Student: What is the target?

Tutor: It is an NFACT RNA-binding domain-containing protein from a viral metagenome, possibly just one domain of it. The site combines strands with neighbouring loops, and the binder is a nanobody.

Student: Here are the sequences, each numbered straight along its chain, with no antibody numbering scheme.

Target: MKIEKKHIPSLKQDIDFNIGQNAQDNFDIIDISQPTDIWFHLQGTSSCHVIAIIPENMKLDKKQKKQIITQGALICKQNSKAKSQQNVNIIYSEIQNIEKTTIPGQVIVHQQKTICI

Starting nanobody: QVQLVETGGGSVQAGDSLTLSCAASERISSFNVLGWYRQVPGKEREPVAALNITLEASNYADSVEGRFTISRDNAKNTMYLRMSSLKPEDTAVYYCAAIRSLGRRSKTTYWGQGTQVTVSS

In silico complex, binder last:
Amino acid sequence: MKIEKKHIPSLKQDIDFNIGQNAQDNFDIIDISQPTDIWFHLQGTSSCHVIAIIPENMKLDKKQKKQIITQGALICKQNSKAKSQQNVNIIYSEIQNIEKTTIPGQVIVHQQKTICI
Amino acid sequence: QVQLVETGGGSVQAGDSLTLSCAASERISSFNVLGWYRQVPGKEREPVAALNITLEASNYADSVEGRFTISRDNAKNTMYLRMSSLKPEDTAVYYCAAIRSLGRRSKTTYWGQGTQVTVSS
Repeated sequence: MKIEKKHIPSLKQDIDFNIGQNAQDNFDIIDISQPTDIWFHLQGTSSCHVIAIIPENMKLDKKQKKQIITQGALICKQNSKAKSQQNVNIIYSEIQNIEKTTIPGQVIVHQQKTICI
Repeated sequence: QVQLVETGGGSVQAGDSLTLSCAASERISSFNVLGWYRQVPGKEREPVAALNITLEASNYADSVEGRFTISRDNAKNTMYLRMSSLKPEDTAVYYCAAIRSLGRRSKTTYWGQGTQVTVSS
């Protein structure tokens, strides 16, 4: 896996983002994540998985959540074949809503949200 | 009861193309993930291609990337595997599969009966 660290201004601290490098690695980073960590994937094309690592017991306000989600979505897009496209849809959800399947890298997302960047 | 029926297998020469079909007894859009697997005698069944319905994204085994394409036709309740630039090592029984979740941790995988693909040198 690859790790990117991003400073979140409204939080005044850095958040780590784990980035899967292949189908099995995309599963491995889910396995080490907490239920409230935030998972990201492109909609409509193949994608690495990106997971924002939320410090345990941290309460996030709406602005802090939005900044983290925006950074995770940008990281997901930048690490994809869609990095130069406009208006790319990124699916995100908490890890507790992500169910692995028997097909490596393929998941079922039980509750999802979308951000366009 | 969900039924999946593969067609389109057969014997071809290396470099040829072949398209497999898998007809479903229910709407293809009712599944979460569609897939193709293959099995060589004496080996475990291995994933070849997958199409995630909700993510609208596909992925492939490294050995077939760029040569195989998974697709679907919702009107015909059918998924496809288009195989090009076939190699002798692609010789296997190919199975279509569909995964459906009826709720959290209540998922079922449905399998076809398999169709033989044989690629000669």

Tutor: Every structure and every change in binding here is predicted, not measured. Each variant is built on the running best and compared with it.

Student: If A50Q goes into the binder's CDR2, is the predicted complex more or less stable?

Tutor: Far less stable. Ala50 rests against the target's Ile103 and Gln106, whereas with glutamine no reliable pose emerges. There is probably too little room for a longer, polar side chain.

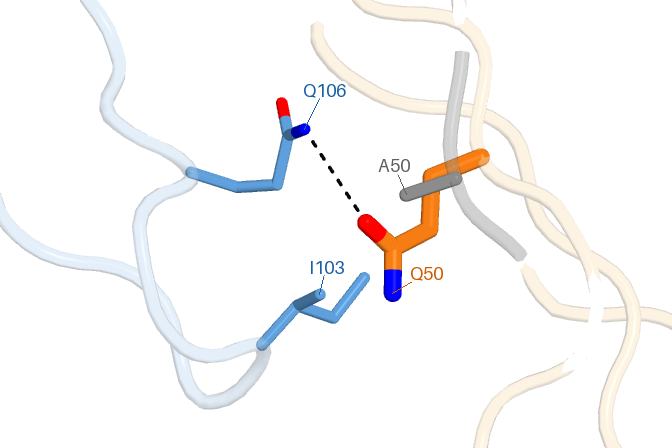
A50Q beside the target's Ile103 and Gln106, with the old side chain gray, the new one orange and target residues blue. In every panel, a dashed line is a polar contact in that particular model; a bond that most other predictions lack is treated as absent in the text.

Student: Is the predicted effect of N59D, in CDR2, positive, negative or null?

Tutor: Positive. Asn59 hydrogen-bonds to the target's Gln106 and the backbone of Pro104. Aspartate keeps Gln106 and trades Pro104 for Ser46, whose hydroxyl is a plausible partner for a carboxylate. This becomes the running best.

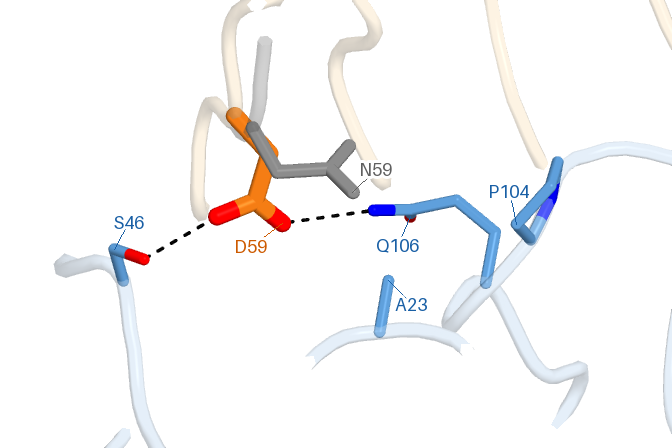
N59D with the target's Ser46, Pro104 and Gln106.

Student: In which direction does N32F, in CDR1, push predicted binding?

Tutor: Steeply downward. Asn32 lies against the target's Ile108. A ring might seem a good match for isoleucine, but this variant has no dependable pose, perhaps because the ring is too bulky.

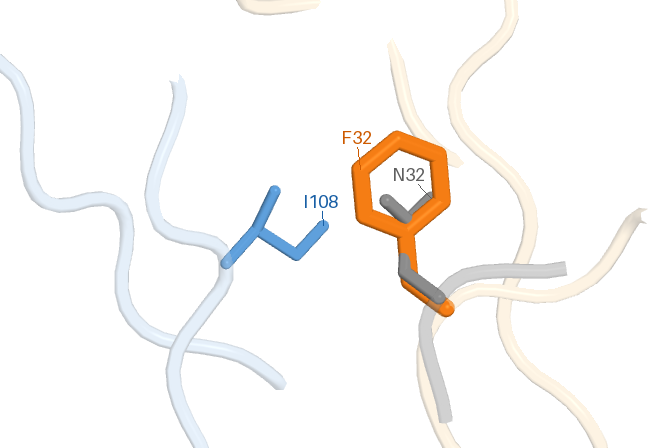
N32F with the target's Ile108.

Student: With D59T, is the binder expected to hold on more firmly?

Tutor: No, about as firmly as before. Threonine keeps the hydrogen bond to the target's Gln106 but not to Ser46, so neither that bond nor the charge seems essential. Asp59 stays.

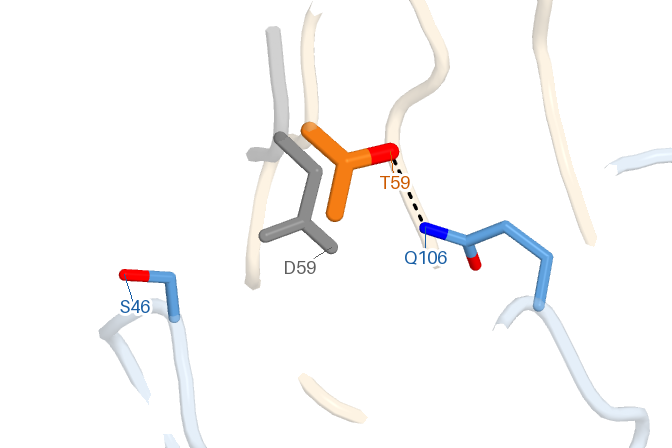
D59T with the target's Ser46 and Gln106.

Student: Does A57S, in CDR2, make the modelled complex more or less stable?

Tutor: It is about equally stable. Both side chains lean on the target's Thr45, and the added hydroxyl finds no hydrogen-bond partner on the target. Ala57 is kept.

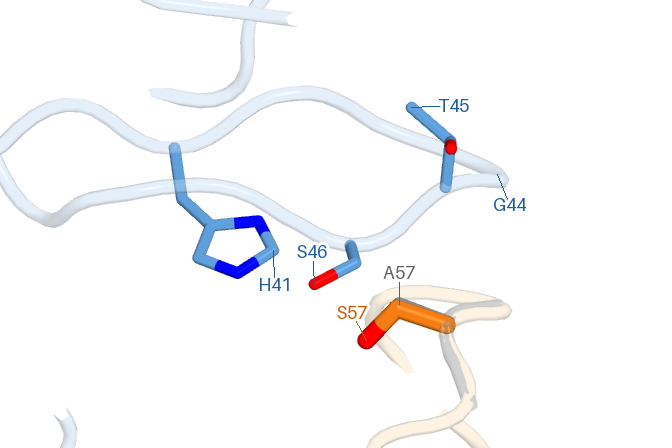
A57S with the target's His41, Gly44, Thr45 and Ser46.

Student: What is the predicted effect on affinity of K107P, in CDR3?

Tutor: Positive. Lys107 forms a salt bridge with the target's Glu99, hydrogen-bonds to the Lys100 backbone and touches Thr101 and Ile108. Proline gives up those polar links and nestles against Glu99, Thr101 and Ile108, while the binder's Thr109 gains a hydrogen bond to the target's Thr102. A compact ring that stiffens the loop may be worth more than the salt bridge. Pro107 joins Asp59 in the running best.

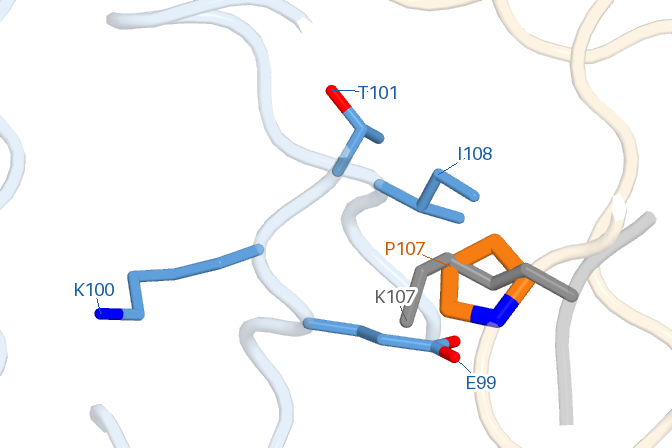
K107P with the target's Glu99, Lys100, Thr101 and Ile108.

Student: Which way does T109Y, in CDR3, move computed binding?

Tutor: It stays about where it is. Tyrosine retains the hydrogen bond to the target's Thr102, bonds to its backbone too and lies against it. The binder's Pro47 also reaches the target's Ile103. However, the binder's Val33 and Pro107 lose touch with the target's Gln106 and Thr101, respectively. Gains and losses seem to cancel, and Thr109 remains.

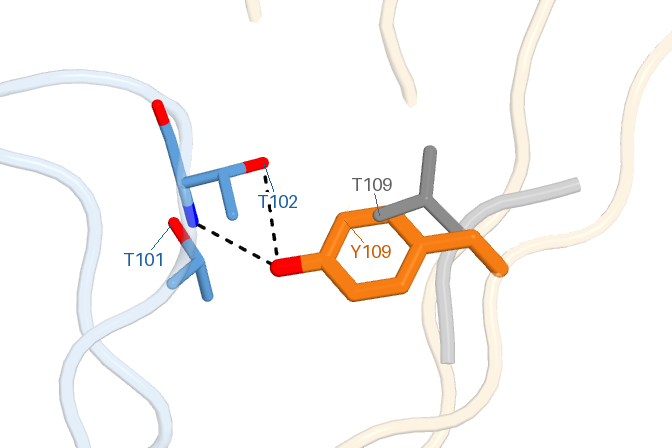
T109Y with the target's Thr101 and Thr102.

Student: Would S101Y, in CDR3, give a firmer predicted grip?

Tutor: No, a looser one. In the running best, Ser101 hydrogen-bonds to the target's Glu99 and touches Ile108. Tyrosine instead lies against Glu99 and His110, without the bond. The binder's Pro47 gains contact with the target, but its Ala50 and Pro107 lose some, suggesting that the ring shifts the fit.

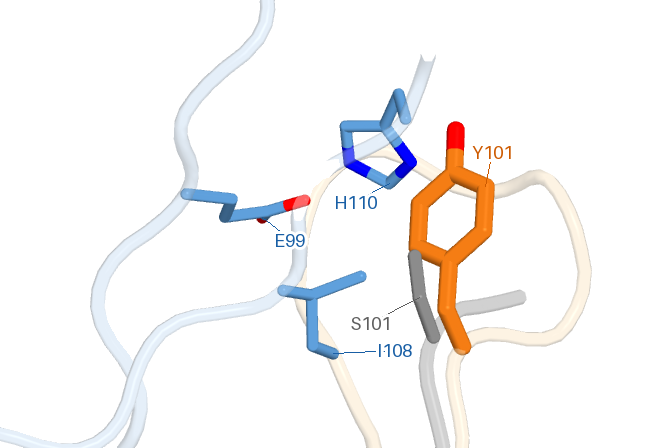
S101Y with the target's Glu99, Ile108 and His110.

Student: With I99W in CDR3, is the predicted complex more or less stable?

Tutor: Less stable. Ile99 sits against the target's Thr101 and Ile103. Tryptophan keeps both and adds a hydrogen bond to Thr102, and the binder's Pro107 reaches the target's Lys100. These contacts don't explain the decline, though the large ring may fit awkwardly.

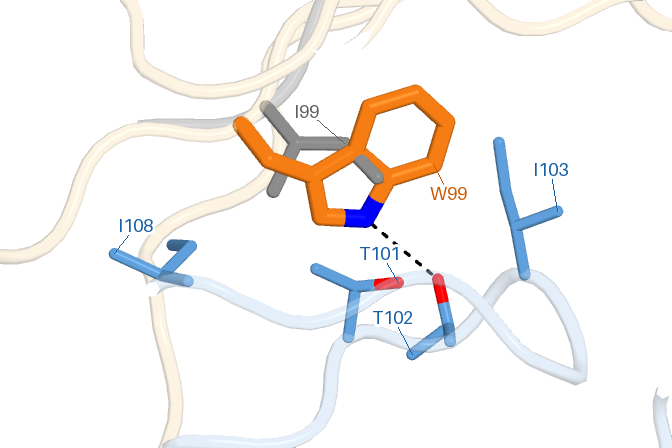
I99W with the target's Thr101, Thr102 and Ile103.

Student: Is the computed effect of I99F positive, negative or null?

Tutor: Negative. Phenylalanine also meets the target's Thr101 and Ile103, but the binder's Val33 leaves the target's Gln106, and its Thr109 loses the bond to Thr102. This spot appears to prefer a branched aliphatic side chain to an aromatic one.

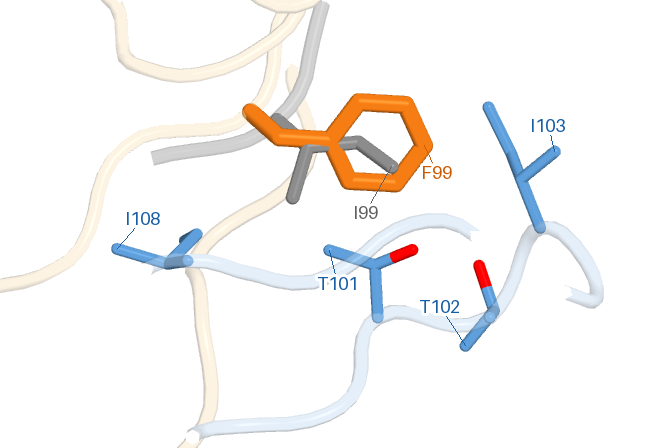
I99F with the target's Thr101, Thr102 and Ile103.

Student: Where does T54H, in CDR2, send predicted binding?

Tutor: Nowhere much. Thr54 only grazes the target's Ile91 and Gln112. Histidine brushes those and Gln43, apparently too lightly to matter, so it is not carried forward.

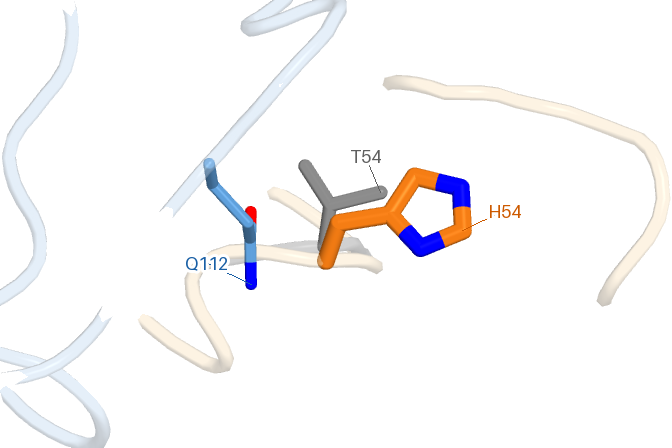
T54H with the target's Gln112.

Student: Is the binder expected to hold on more tightly with S101I?

Tutor: No, far less tightly. Isoleucine contacts the target's Ile108 and His110 but cannot hydrogen-bond to Glu99. The binder's Pro107 loses the target's Thr101, and new contacts from framework residues Tyr37 and Pro47 evidently don't compensate. The lost bond may contribute, but doesn't explain why this fares worse than tyrosine.

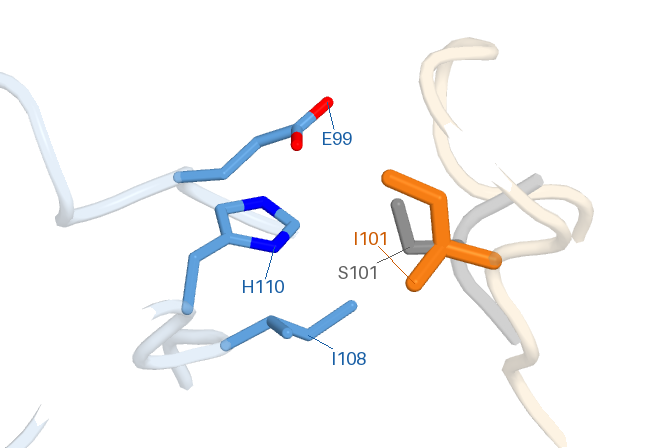
S101I with the target's Glu99, Ile108 and His110.

Student: And does S101A make the modelled complex more or less stable?

Tutor: Less stable. Alanine hardly reaches the target's Glu99, Ile108 or His110, and the binder's Pro107 again loses the target's Thr101. Since this replacement only removes the hydroxyl, it suggests that serine's bond to Glu99 matters, beyond its small size.

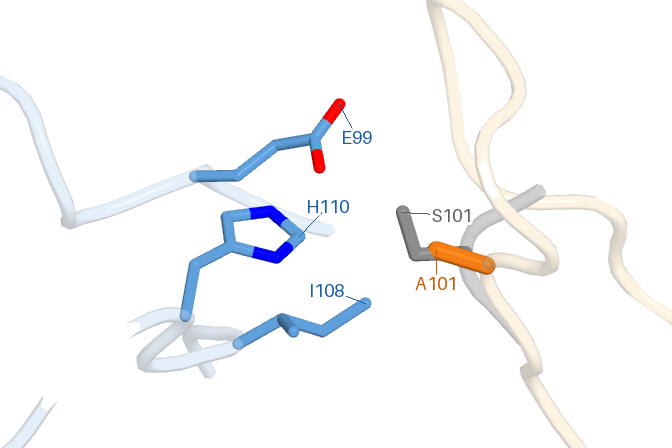
S101A with the target's Glu99, Ile108 and His110.

Student: What effect on affinity is predicted for P107G?

Tutor: A negative one. Glycine makes a backbone hydrogen bond to the target's Glu99, but proline's packing against Glu99, Thr101 and Ile108 is gone. The binder's Ala50 also loses the target's Ile103. The ring's surface, its rigidity or both probably help.

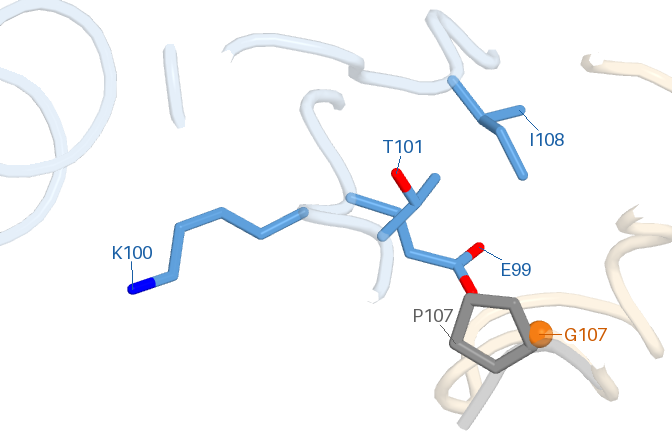
P107G with the target's Glu99, Thr101 and Ile108.

Student: In which direction does L55I, in CDR2, push computed binding?

Tutor: Downward. Leu55 fits against the target's Trp39, His41 and Ile91, with a backbone hydrogen bond to Gly44. Isoleucine keeps the rest but exchanges Trp39 for Val109. The two are equally large and similarly hydrophobic, so the likely difference is shape, with leucine branching farther out and reaching the tryptophan.

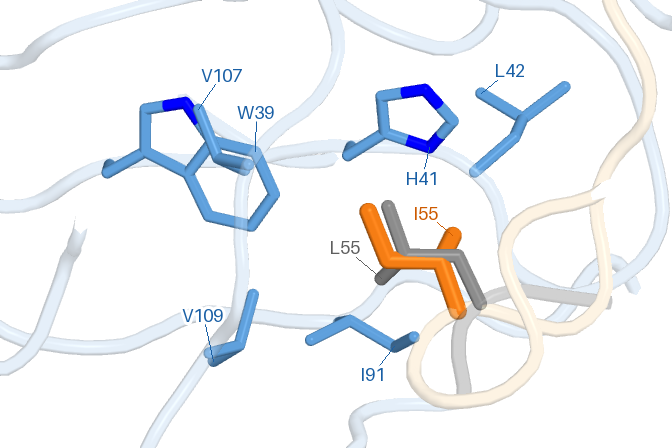
L55I with the target's Trp39, His41, Ile91 and Val109.

Student: Would D59S give a firmer hold in the predictions?

Tutor: No, a much weaker one. Serine keeps the hydrogen bond to the target's Gln106 and loses Ser46. Yet threonine does the same at no clear cost, so the contacts don't account for this drop.

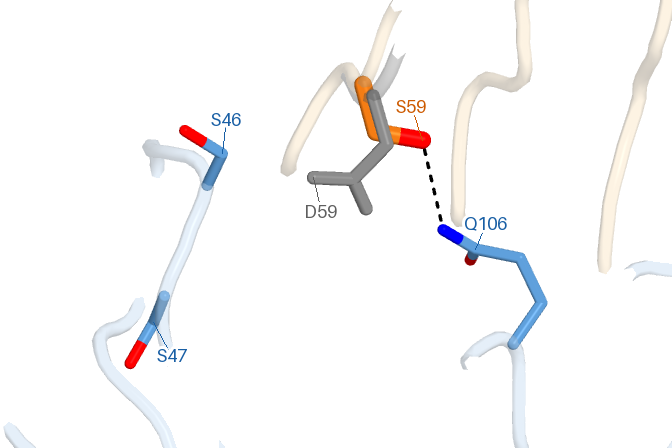
D59S with the target's Ser46 and Gln106.

Student: If I99R goes in, is the predicted complex more or less stable?

Tutor: Far less stable, and no trustworthy pose is found. Isoleucine offers a nonpolar surface to the target's Thr101 and Ile103, where a long, charged arginine is presumably hard to accommodate.

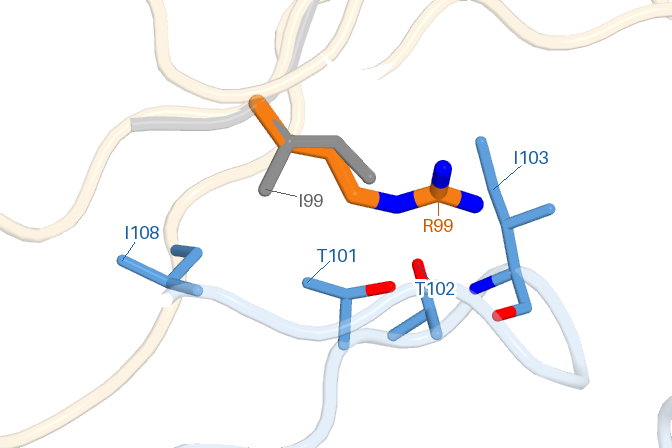
I99R laid onto the earlier design's pose, with the target's Thr101, Thr102 and Ile103.

Student: Is the predicted effect of T54L positive, negative or null?

Tutor: Positive. Where threonine makes only glancing contact, leucine settles against the target's Val109 and Gln112, and its backbone hydrogen-bonds to Gln43. The binder's Glu56 now touches Gln43 too, although its Thr109 loses the bond to the target's Thr102. Since histidine brings no gain, hydrophobic character and shape probably count for more than size. This is the new running best.

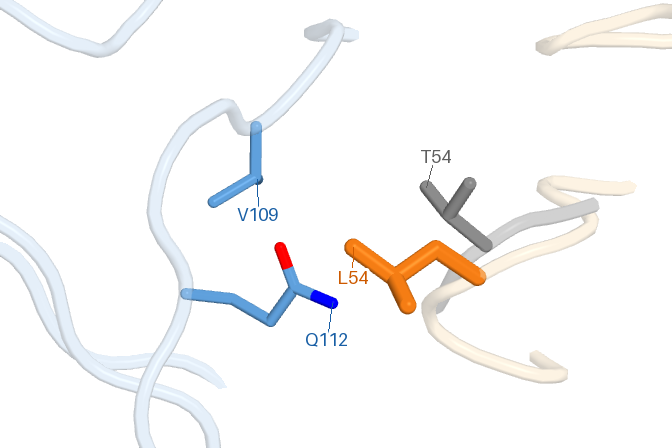
T54L with the target's Val109 and Gln112.

Student: Which way does N32Y move predicted binding?

Tutor: Sharply downward. Like asparagine, tyrosine rests on the target's Ile108, and the binder's Thr109 regains its bond to the target's Thr102. The contacts leave the loss unexplained, but together with phenylalanine it suggests that this position tolerates aromatic rings poorly.

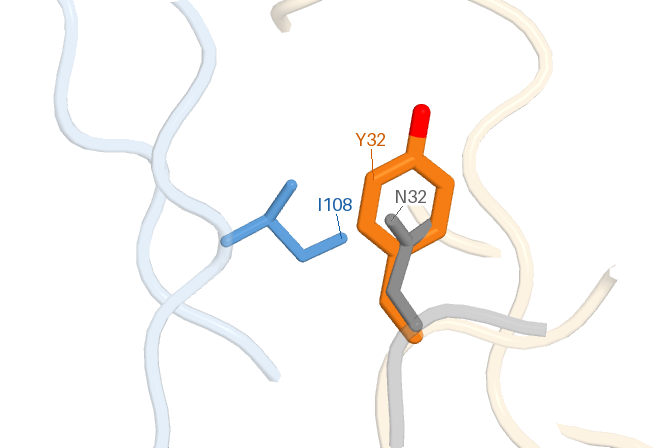
N32Y with the target's Ile108.

Student: Which design is best overall?

Tutor: The one carrying T54L, N59D and K107P. It is predicted to bind far better than the starting nanobody, and its interface is modelled with confidence.

Final nanobody: QVQLVETGGGSVQAGDSLTLSCAASERISSFNVLGWYRQVPGKEREPVAALNILLEASDYADSVEGRFTISRDNAKNTMYLRMSSLKPEDTAVYYCAAIRSLGRRSPTTYWGQGTQVTVSS

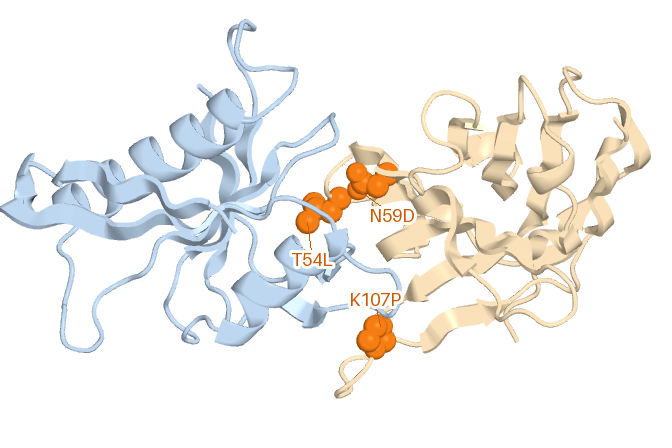
The whole final complex, with the target pale blue, the binder pale orange and the side chains that differ from the start as orange spheres.

Student: So what does this target want from a binder?

Tutor: The predictions favor a close fit in CDR2 and CDR3. In CDR2, that means leucine at 54 against the target's Val109 and Gln112, and leucine at 55 against Trp39, His41 and Ile91, with backbone bonds to Gln43 and Gly44. Position 50 seems to need a small side chain beside the target's Ile103. Aspartate at 59 bonds to the target's Ser46 and Gln106, though threonine does about as well. The binder's Asn52 bonds to the target's Gln106 and Val107, but is never varied.

In CDR3, they favor isoleucine at 99 against the target's Thr101 and Ile103, serine at 101 bonding to Glu99, and proline at 107 against Glu99, Thr101 and Ile108. Binder positions 57 and 109 tolerate the replacements tried.

They disfavor aromatic rings at binder positions 32 and 99, arginine at 99, glutamine at 50, isoleucine at 55, serine at 59, glycine at 107 and every tested replacement for Ser101. Extra contacts alone are no guarantee of better predicted binding.